The target is the polymerase beta nucleotidyltransferase domain-containing protein.

Target sequence: MKSKSTVYESSLELLKDVARDVFKGENVTVILFGSRGRGDYLETSDMDVGILSKGEVDKSKITLFRERIENSNMPYKVDVVDLSQASKEFTQVVLKEGVIIWES

Starting minibinder sequence: SAGMSPEERKRRAKELIIEITRVAEYIEFPEELEDPDLEGMTRAELEEELERLLSELYDVAGAEGFEDFYEQFFKGDELYEFIKDLDERKRQ

This is the structural model for those sequences.
């Protein structure tokens, strides 16, 4: 499913840029999941973002990621989930339906 | 816009970005998009709605904020004339 929206494409770039700046030096994977990960989203759909760490991640970095997005011009609601705090079942759903948007 | 906090203004501006995109894309691709709220509107009516939304964005975000949102999210030429005309009207 491909959006023709320049707002969505610009929002993805913003998300990637914030992830790069915040998670530099960490070992994480940032995953877009939910309707936008599955490809069945509407133009008004939220962006569901999972953070998967391959070890210990500084929890303050996840808070900073949320704050940087909140303080940006991001027009979509971005729901950030720390997958280290999620159930294994939920994490498996995220990995199955999600799309990796950034990796360290 | 009168009585809105800076946070309320920014939230409203973000909502308007989504709605402007929705209308602008429907004008561009009416045969490829389904939108029950916009279906049956003429091109002239759709353009009037787009101008109304852009005017509200200008009122809510101010000239500087409007330019920031435009530069980041609306880089196409199709909005340029609306923007110039709107900016001139608001400065008066």
């Amino acid at each position: 499913m491909k959006s023709k929206s320049t707002v969505y494409e610009s929002s993805l770039e913003l998300l990637k840029d914030v992830a790069r700046d915040v998670f530099k030096g960490e070992n994480v994977t940032v995953i877009l999941f939910g309707s936008r990960g599955r490809g069945d989203y509407l133009e008004t759909s939220d962006m569901d973002v999972g953070i998967l760490s391959k070890g210990e991640v500084d929890k303050s970095k996840i808070t900073l990621f949320r704050e940087r997005i909140e303080n940006s011009n991001m027009p979509y609601k971005v729901d950030v989930v720390d997958l280290s705090q999620a159930s294994k079942e939920f994490t498996q759903v995220v990995l199955k339906e999600g799309v990796i948007i950034w990796e360290s | 816009s009168a009585g809105m906090s800076p946070e309320e203004r920014k939230r409203r501006a973000k909502e308007l970005i989504i709605e402007i995109t929705r209308v602008a894309e429907y004008i561009e691709f009416p045969e490829e998009l389904e939108d029950p709220d916009l279906e049956g509107m003429t091109r002239a009516e759709l353009e009037e709605e787009l101008e109304r939304l852009l005017s509200e964005l200008y009122d809510v975000a101010g000239a500087e904020g409007f330019e920031d949102f435009y530069e980041q999210f609306f880089k196409g030429d199709e909005l340029y004339e609306f923007i110039k005309d709107l900016d001139e009207r608001k400065r008066q």

All structures here are predicted, and every verdict on binding rests on a score computed from the modelled interface, not on a measurement.

## Trial 1: positions 29 and 73

The binder takes tryptophan in place of Phe29, in a loop, and tyrosine in place of Phe73, in helix 3. By the score it is inferior to the starting design, which serves as the reference until a variant surpasses it. Both substitutions enlarge an aromatic side chain and add a polar group, but neither design docks reliably enough for contacts to explain the result.

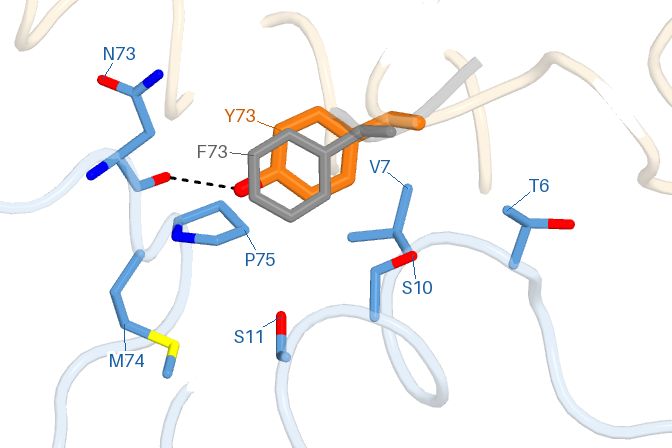
Tyrosine (orange) in place of the binder's Phe73 (gray), with target residues in blue, including Val7, Ser10, Asn73 and Pro75. Only one of the repeated predictions is pictured each time, with dashes for its possible hydrogen bonds; the discussion ignores those that don't recur across predictions.

## Trial 2: positions 17 and 29

Methionine in place of Ile17, in helix 1, with glutamate in place of Phe29, is inferior by the score. A branched side chain becomes flexible and an aromatic one becomes charged. The binder's placement remains uncertain, as does the cause.

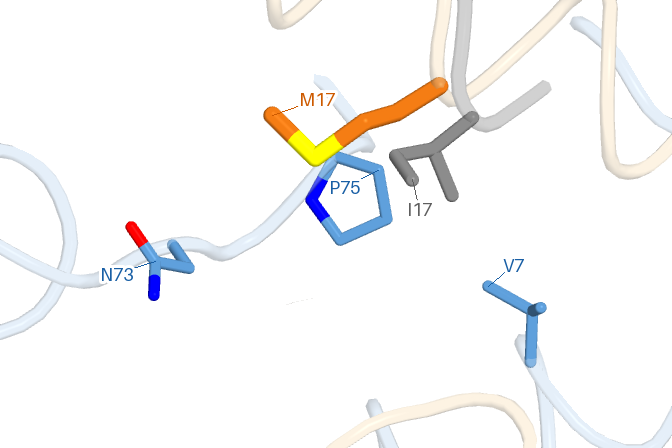
Methionine in place of Ile17, with target Val7, Asn73 and Pro75.

## Trial 3: position 73

On its own, valine in place of Phe73 scores as inferior to the reference. Valine offers much less nonpolar surface than the ring, which may matter, though there is no dependable pose to confirm it.

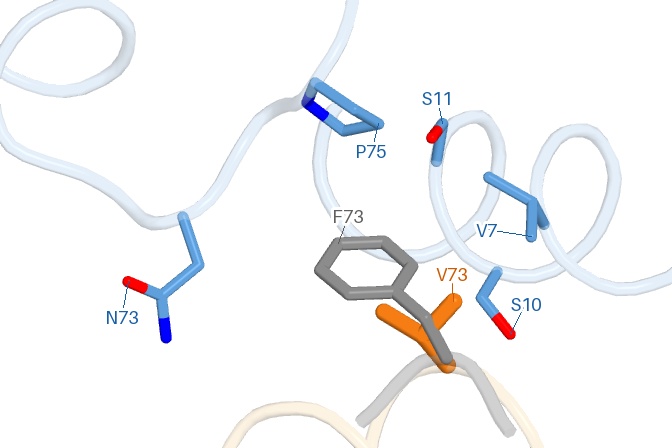
Valine in place of Phe73, with target Val7, Ser10, Ser11, Asn73 and Pro75.

## Trial 4: positions 32 and 69

With tyrosine in place of Glu32, in a loop, and serine in place of Phe69, in helix 3, the binder is inferior by the score. The loop trades a charge for a ring while the helix loses a ring. No contacts can be trusted to separate these effects.

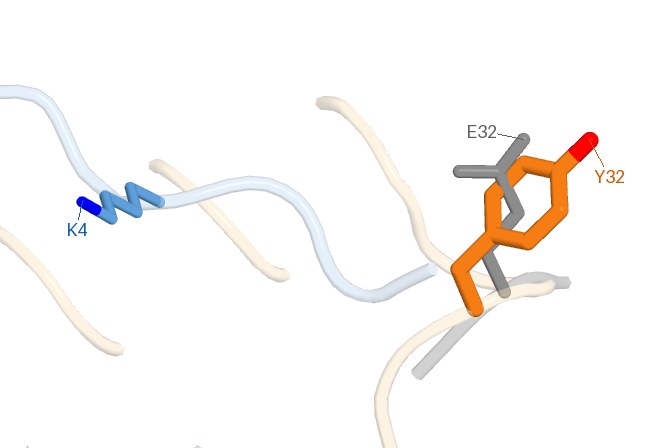
Tyrosine in place of Glu32, with target Lys4.

## Trial 5: positions 10 and 68

Threonine in place of Lys10, in helix 1, and histidine in place of Asp68, in helix 3, give an inferior score. Two charged side chains are replaced, but the docking is too uncertain to supply a reason.

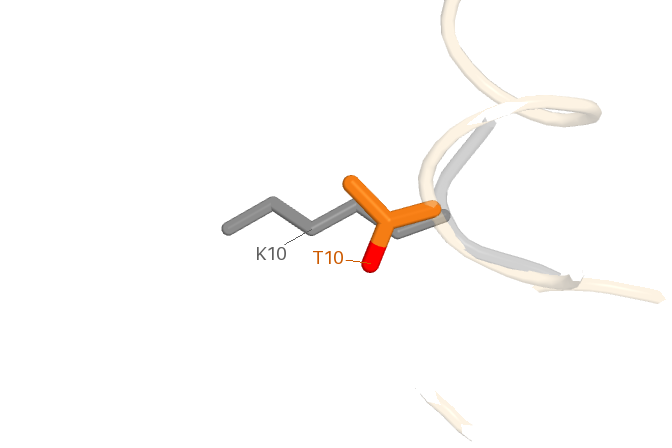
Threonine in place of Lys10 in superposed binders, with no target residue near enough to draw.

## Trial 6: positions 73 and 74

This trial combines tyrosine in place of Phe73 with arginine in place of Phe74, and is inferior by the score. Making this hydrophobic pair in helix 3 more polar may spoil a packing surface, an inference from chemistry alone, since the pose is unresolved.

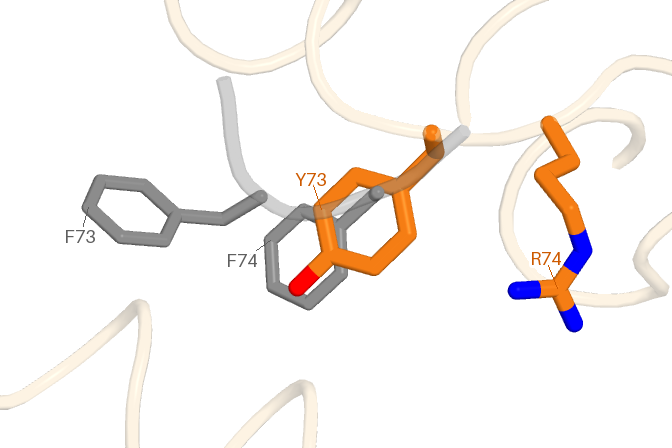
Tyrosine in place of Phe73 and arginine in place of Phe74 in superposed binders, with no target residue in drawing range.

## Trial 7: positions 32 and 73

Aspartate in place of Glu32 accompanies valine in place of Phe73, and the score marks the pair as inferior. Neither design has a settled pose. Valine alone is unfavorable in trial 3, so the shorter acid need not be responsible.

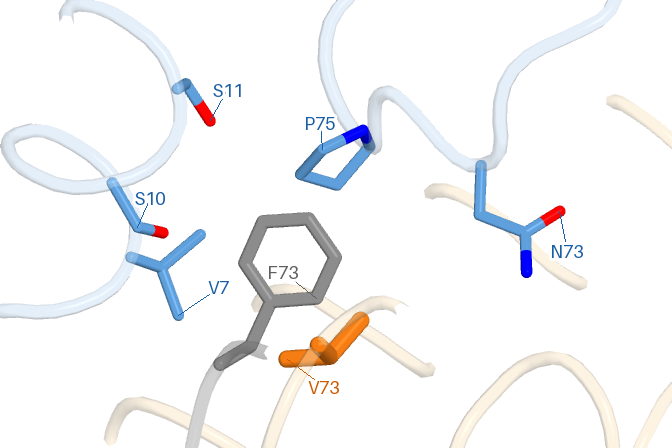
Valine in place of Phe73, alongside target Val7, Ser10, Ser11, Asn73 and Pro75.

## Trial 8: position 72

Serine in place of Gln72, in helix 3, is inferior by the score. Serine is shorter and generally less suited to a helix, but no reliable contacts show whether either property matters here.

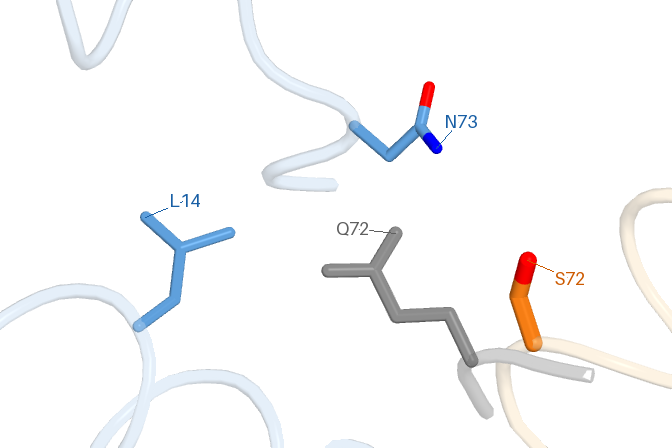
Serine in place of Gln72, with target Leu14 and Asn73.

## Trial 9: positions 17 and 25

Helix 1 receives leucine in place of Ile17 and tyrosine in place of Glu25. The variant is inferior by the score, so the starting design remains the reference. Shifting a branch point and exchanging an acid for a bulky ring leave the docking undetermined.

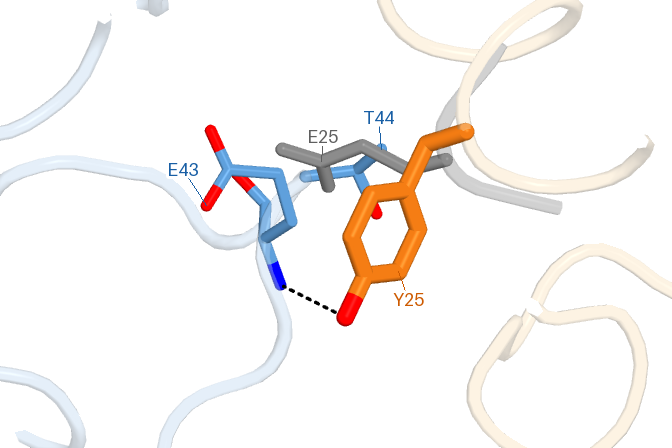
Tyrosine in place of Glu25 in superposed binders, with target Glu43 and Thr44.

## Trial 10: positions 25 and 77

Valine in place of Glu25, together with methionine in place of the loop residue Asp77, is far superior by the score. Both are carried forward in the new reference.

The binder now has a well-defined predicted pose. Its Val25 rests against Glu43 and Thr44 in a target loop, and its Met77 against Thr6 and Val7 in a target helix. In this arrangement the old glutamate would probably be repelled by target Glu43, and the old aspartate would bring a charge to a largely nonpolar patch. Hydrophobic side chains plausibly relieve both problems, although neither substitution can be credited separately.

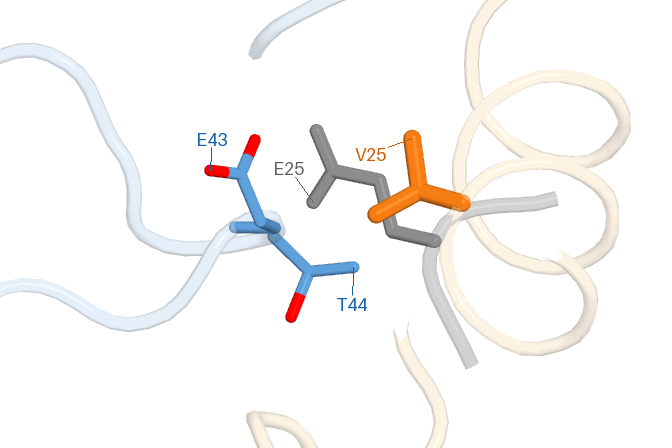
Valine in place of Glu25 in superposed binders, with target Glu43 and Thr44.

## Trial 11: positions 22 and 32

Tyrosine in place of both Arg22, in helix 1, and Glu32 makes the binder far inferior by the score. In the reference, Arg22 lies against target Thr44, and Glu32 forms a salt bridge with target Lys2 while sitting near the like charge of target Glu43. The variant no longer docks reliably. Losing the salt bridge may contribute, but so may the ring at position 22.

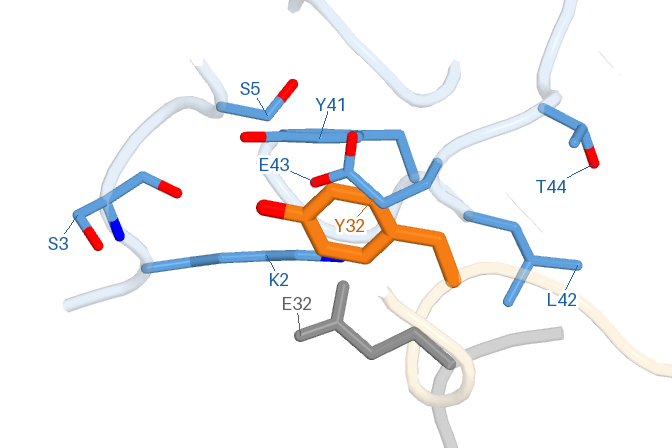
Tyrosine in place of Glu32 in superposed binders, with target residues including Lys2, Ser5, Glu43 and Thr44.

## Trial 12: positions 10 and 76

With arginine in place of Lys10 and glutamate in place of Gly76, in a loop, the score is essentially unchanged, and neither substitution is kept. Lys10 packs against and hydrogen-bonds to target Asn71, whereas arginine finds no lasting partner. Glu76 packs against target Thr6, which glycine only grazes. The loss and gain may cancel, or both may be minor.

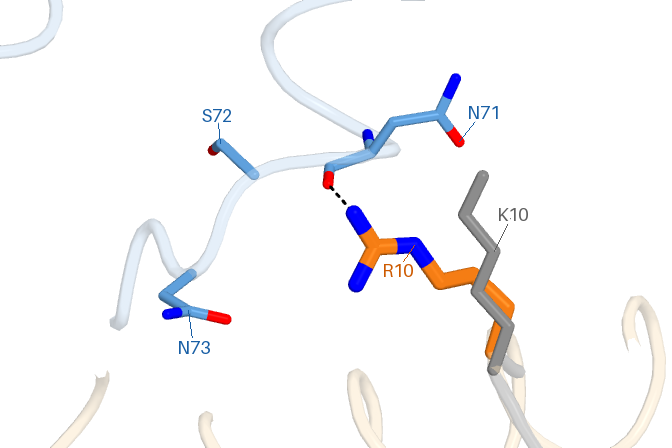
Arginine in place of Lys10, with target Asn71, Ser72 and Asn73.

## Trial 13: position 25

Leucine in place of Val25 is superior by the score and becomes part of the reference. It keeps valine's contacts with target Glu43 and Thr44 and also reaches target Val7 and Tyr76. As the only substitution, it owns the gain, probably because its extra carbon lets it fill the space among these segments without adding charge.

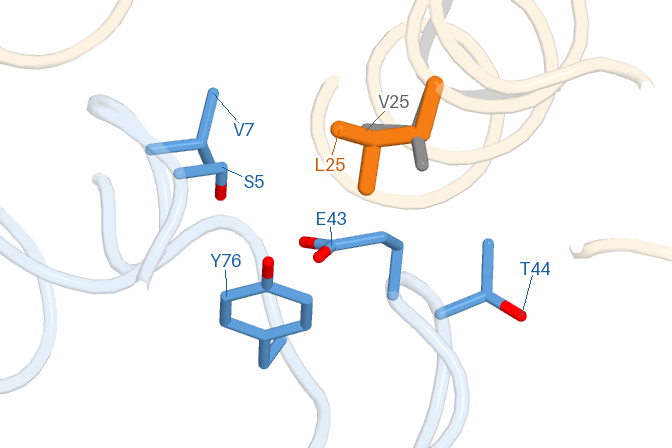
Leucine in place of Val25, with target Ser5, Val7, Glu43, Thr44 and Tyr76.

## Trial 14: positions 48 and 67

Arginine in place of Glu48, in helix 2, and lysine in place of Glu67, in helix 3, earn a superior score, and both are retained. Neither position touches the target consistently before or after, so contacts do not explain the gain. Reducing the binder's considerable negative charge is one possible cause.

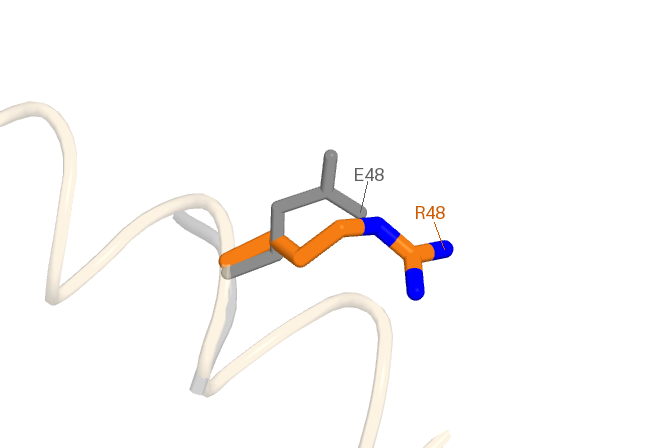
Arginine in place of Glu48, with no target residue near enough to draw.

## Trial 15: positions 25 and 33

Lysine in place of Leu25, paired with phenylalanine in place of the loop residue Leu33, is far inferior by the score. In the current reference both leucines lie against target Glu43 and Thr44, and Leu25 also meets target Tyr76. The variant has no dependable pose. Although lysine might seem a natural partner for target Glu43, the result suggests that this patch prefers close nonpolar packing, with the caveat that two residues change at once.

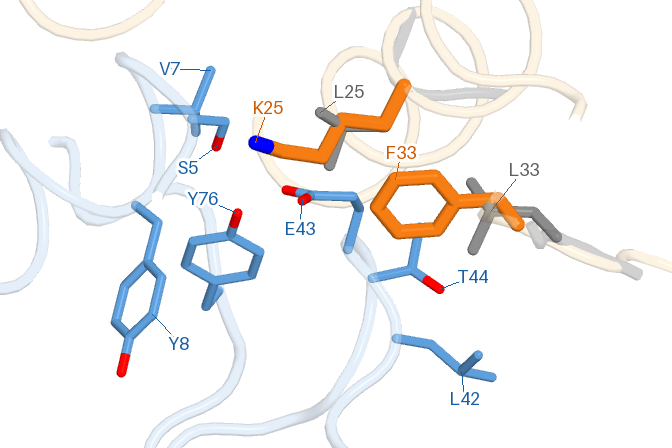
Lysine in place of Leu25 and phenylalanine in place of Leu33 in superposed binders, with target residues including Val7, Glu43, Thr44 and Tyr76.

## Trial 16: positions 17 and 22

A binder with histidine in place of Ile17 and asparagine in place of Arg22 is inferior by the score. Ile17 covers target Asn73 and Pro75, but histidine keeps only the asparagine. Asn22 packs against target Thr44, which Arg22 merely brushes in this reference.

Nearby, binder Lys14 loses its hydrogen bonds to the backbone of target Ile69, Ser72 and Met74 and lies against target Glu70 instead. Binder Ile18 gains packing with target Tyr76, and binder Gln72 a hydrogen bond to target Asn73. These additions apparently fail to repay the loss of the lysine's anchorage and the proline contact.

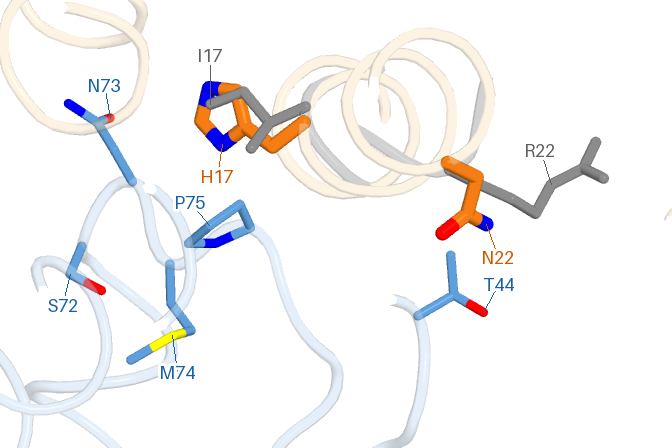
Histidine in place of Ile17 and asparagine in place of Arg22, with target Thr44, Ser72, Asn73, Met74 and Pro75.

## Trial 17: positions 69 and 77

Leucine in place of both Phe69 and Met77 scores as inferior. Position 69 still meets target Asn73, but Leu77 holds only target Val7, where methionine also reaches target Thr6.

Elsewhere, binder Phe29 leaves target Ser5, binder Glu32 loses its salt bridge to target Lys2, and the backbone of binder Gln72 loses its hydrogen bond to target Ser10. The binder's Ile18, Gln72 and Phe73 gain contacts with target Pro75, Asn73 and Val7, respectively. The pattern suggests an unfavorable shift along the target's N-terminal segment, which either substitution could cause.

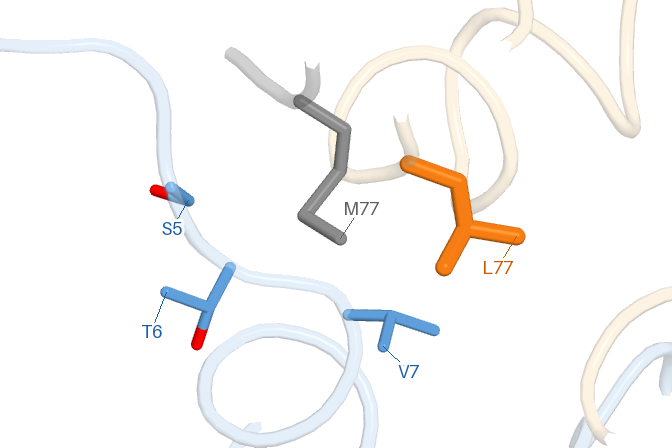
Leucine in place of Met77, with target Ser5, Thr6 and Val7.

## Trial 18: position 33

Taken alone, phenylalanine in place of Leu33 is inferior by the score. The ring keeps leucine's contact with target Thr44 but gives up target Glu43, suggesting a poorer fit despite its greater size. The setback is smaller than in trial 15, which implies that lysine at binder position 25 adds harm there.

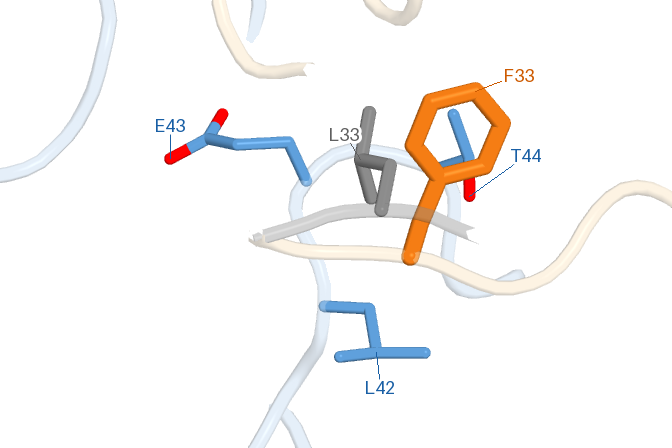
Phenylalanine in place of Leu33, with target Leu42, Glu43 and Thr44.

## Trial 19: positions 25 and 69

Methionine in place of Leu25 and asparagine in place of Phe69 yield a design far inferior by the score. Met25 touches target Val7 and Glu43 but lacks leucine's contacts with target Thr44 and Tyr76. Asn69 scarcely reaches target Asn73, against which the phenyl ring rests. Binder Arg22 gains packing with target Thr44, yet binder Leu33 loses that partner and binder Met77 loses target Thr6. Thinner packing at several sites probably accounts for the drop, though it cannot be divided between the substitutions.

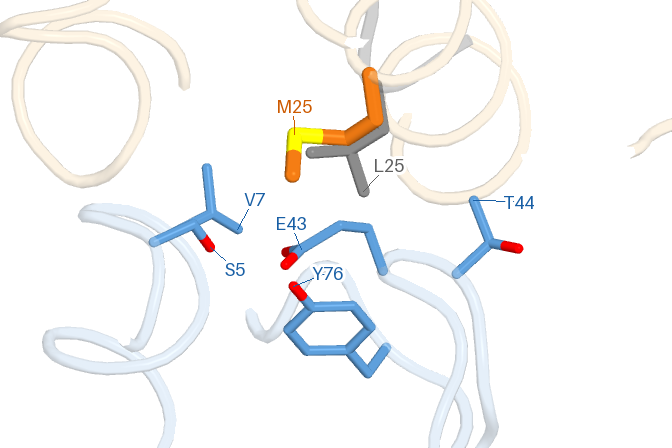
Methionine in place of Leu25, with target Ser5, Val7, Glu43, Thr44 and Tyr76.

## What the predictions favor

The best design overall is the reference from trial 14, far superior to the start by the score and with a confidently predicted interface. It carries leucine in place of Glu25, arginine in place of Glu48, lysine in place of Glu67 and methionine in place of Asp77.

Final sequence: SAGMSPEERKRRAKELIIEITRVALYIEFPEELEDPDLEGMTRAELERELERLLSELYDVAGAEGFKDFYEQFFKGMELYEFIKDLDERKRQ

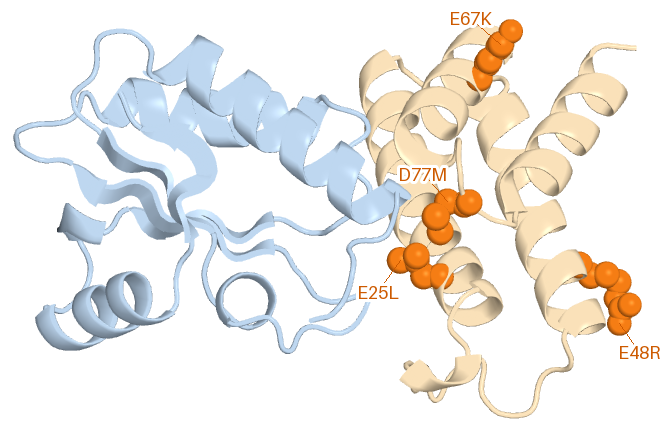
The whole final complex, with the target pale blue, the binder pale orange and the side chains that differ from the start as orange spheres.

The predictions favor hydrophobic side chains of suitable shape on three target patches. At the target's Glu43 and Thr44, leucine is the best residue tried at binder positions 25 and 33, while binder Phe29 spans target Ser5 and Glu43. Along the target helix bearing Thr6, Val7, Ser10 and Ser11, the favored binder presents aromatic Phe73 and Phe74 and the long, flexible Met77. Over the target loop containing Asn73 and Pro75, it lays Ile17, Phe69 and Phe73, along with the smaller Thr21.

Polar contacts complete the modelled interface. Binder Lys14 donates hydrogen bonds to the backbone of target Ile69, Ser72 and Met74, binder Glu32 pairs with target Lys2, and the backbone of binder Gln72 bonds to target Ser10. Away from these contacts, basic residues at binder positions 48 and 67 are favored as a pair.

In the binder, the predictions argue against a charge at position 25, phenylalanine at 33 and, from uncertain poses, valine at 73 or serine at 72. On the weaker evidence of paired substitutions, they also discourage an acid at 77, small polar residues at 69, and changes that dislodge Lys14 or break the salt bridge of Glu32.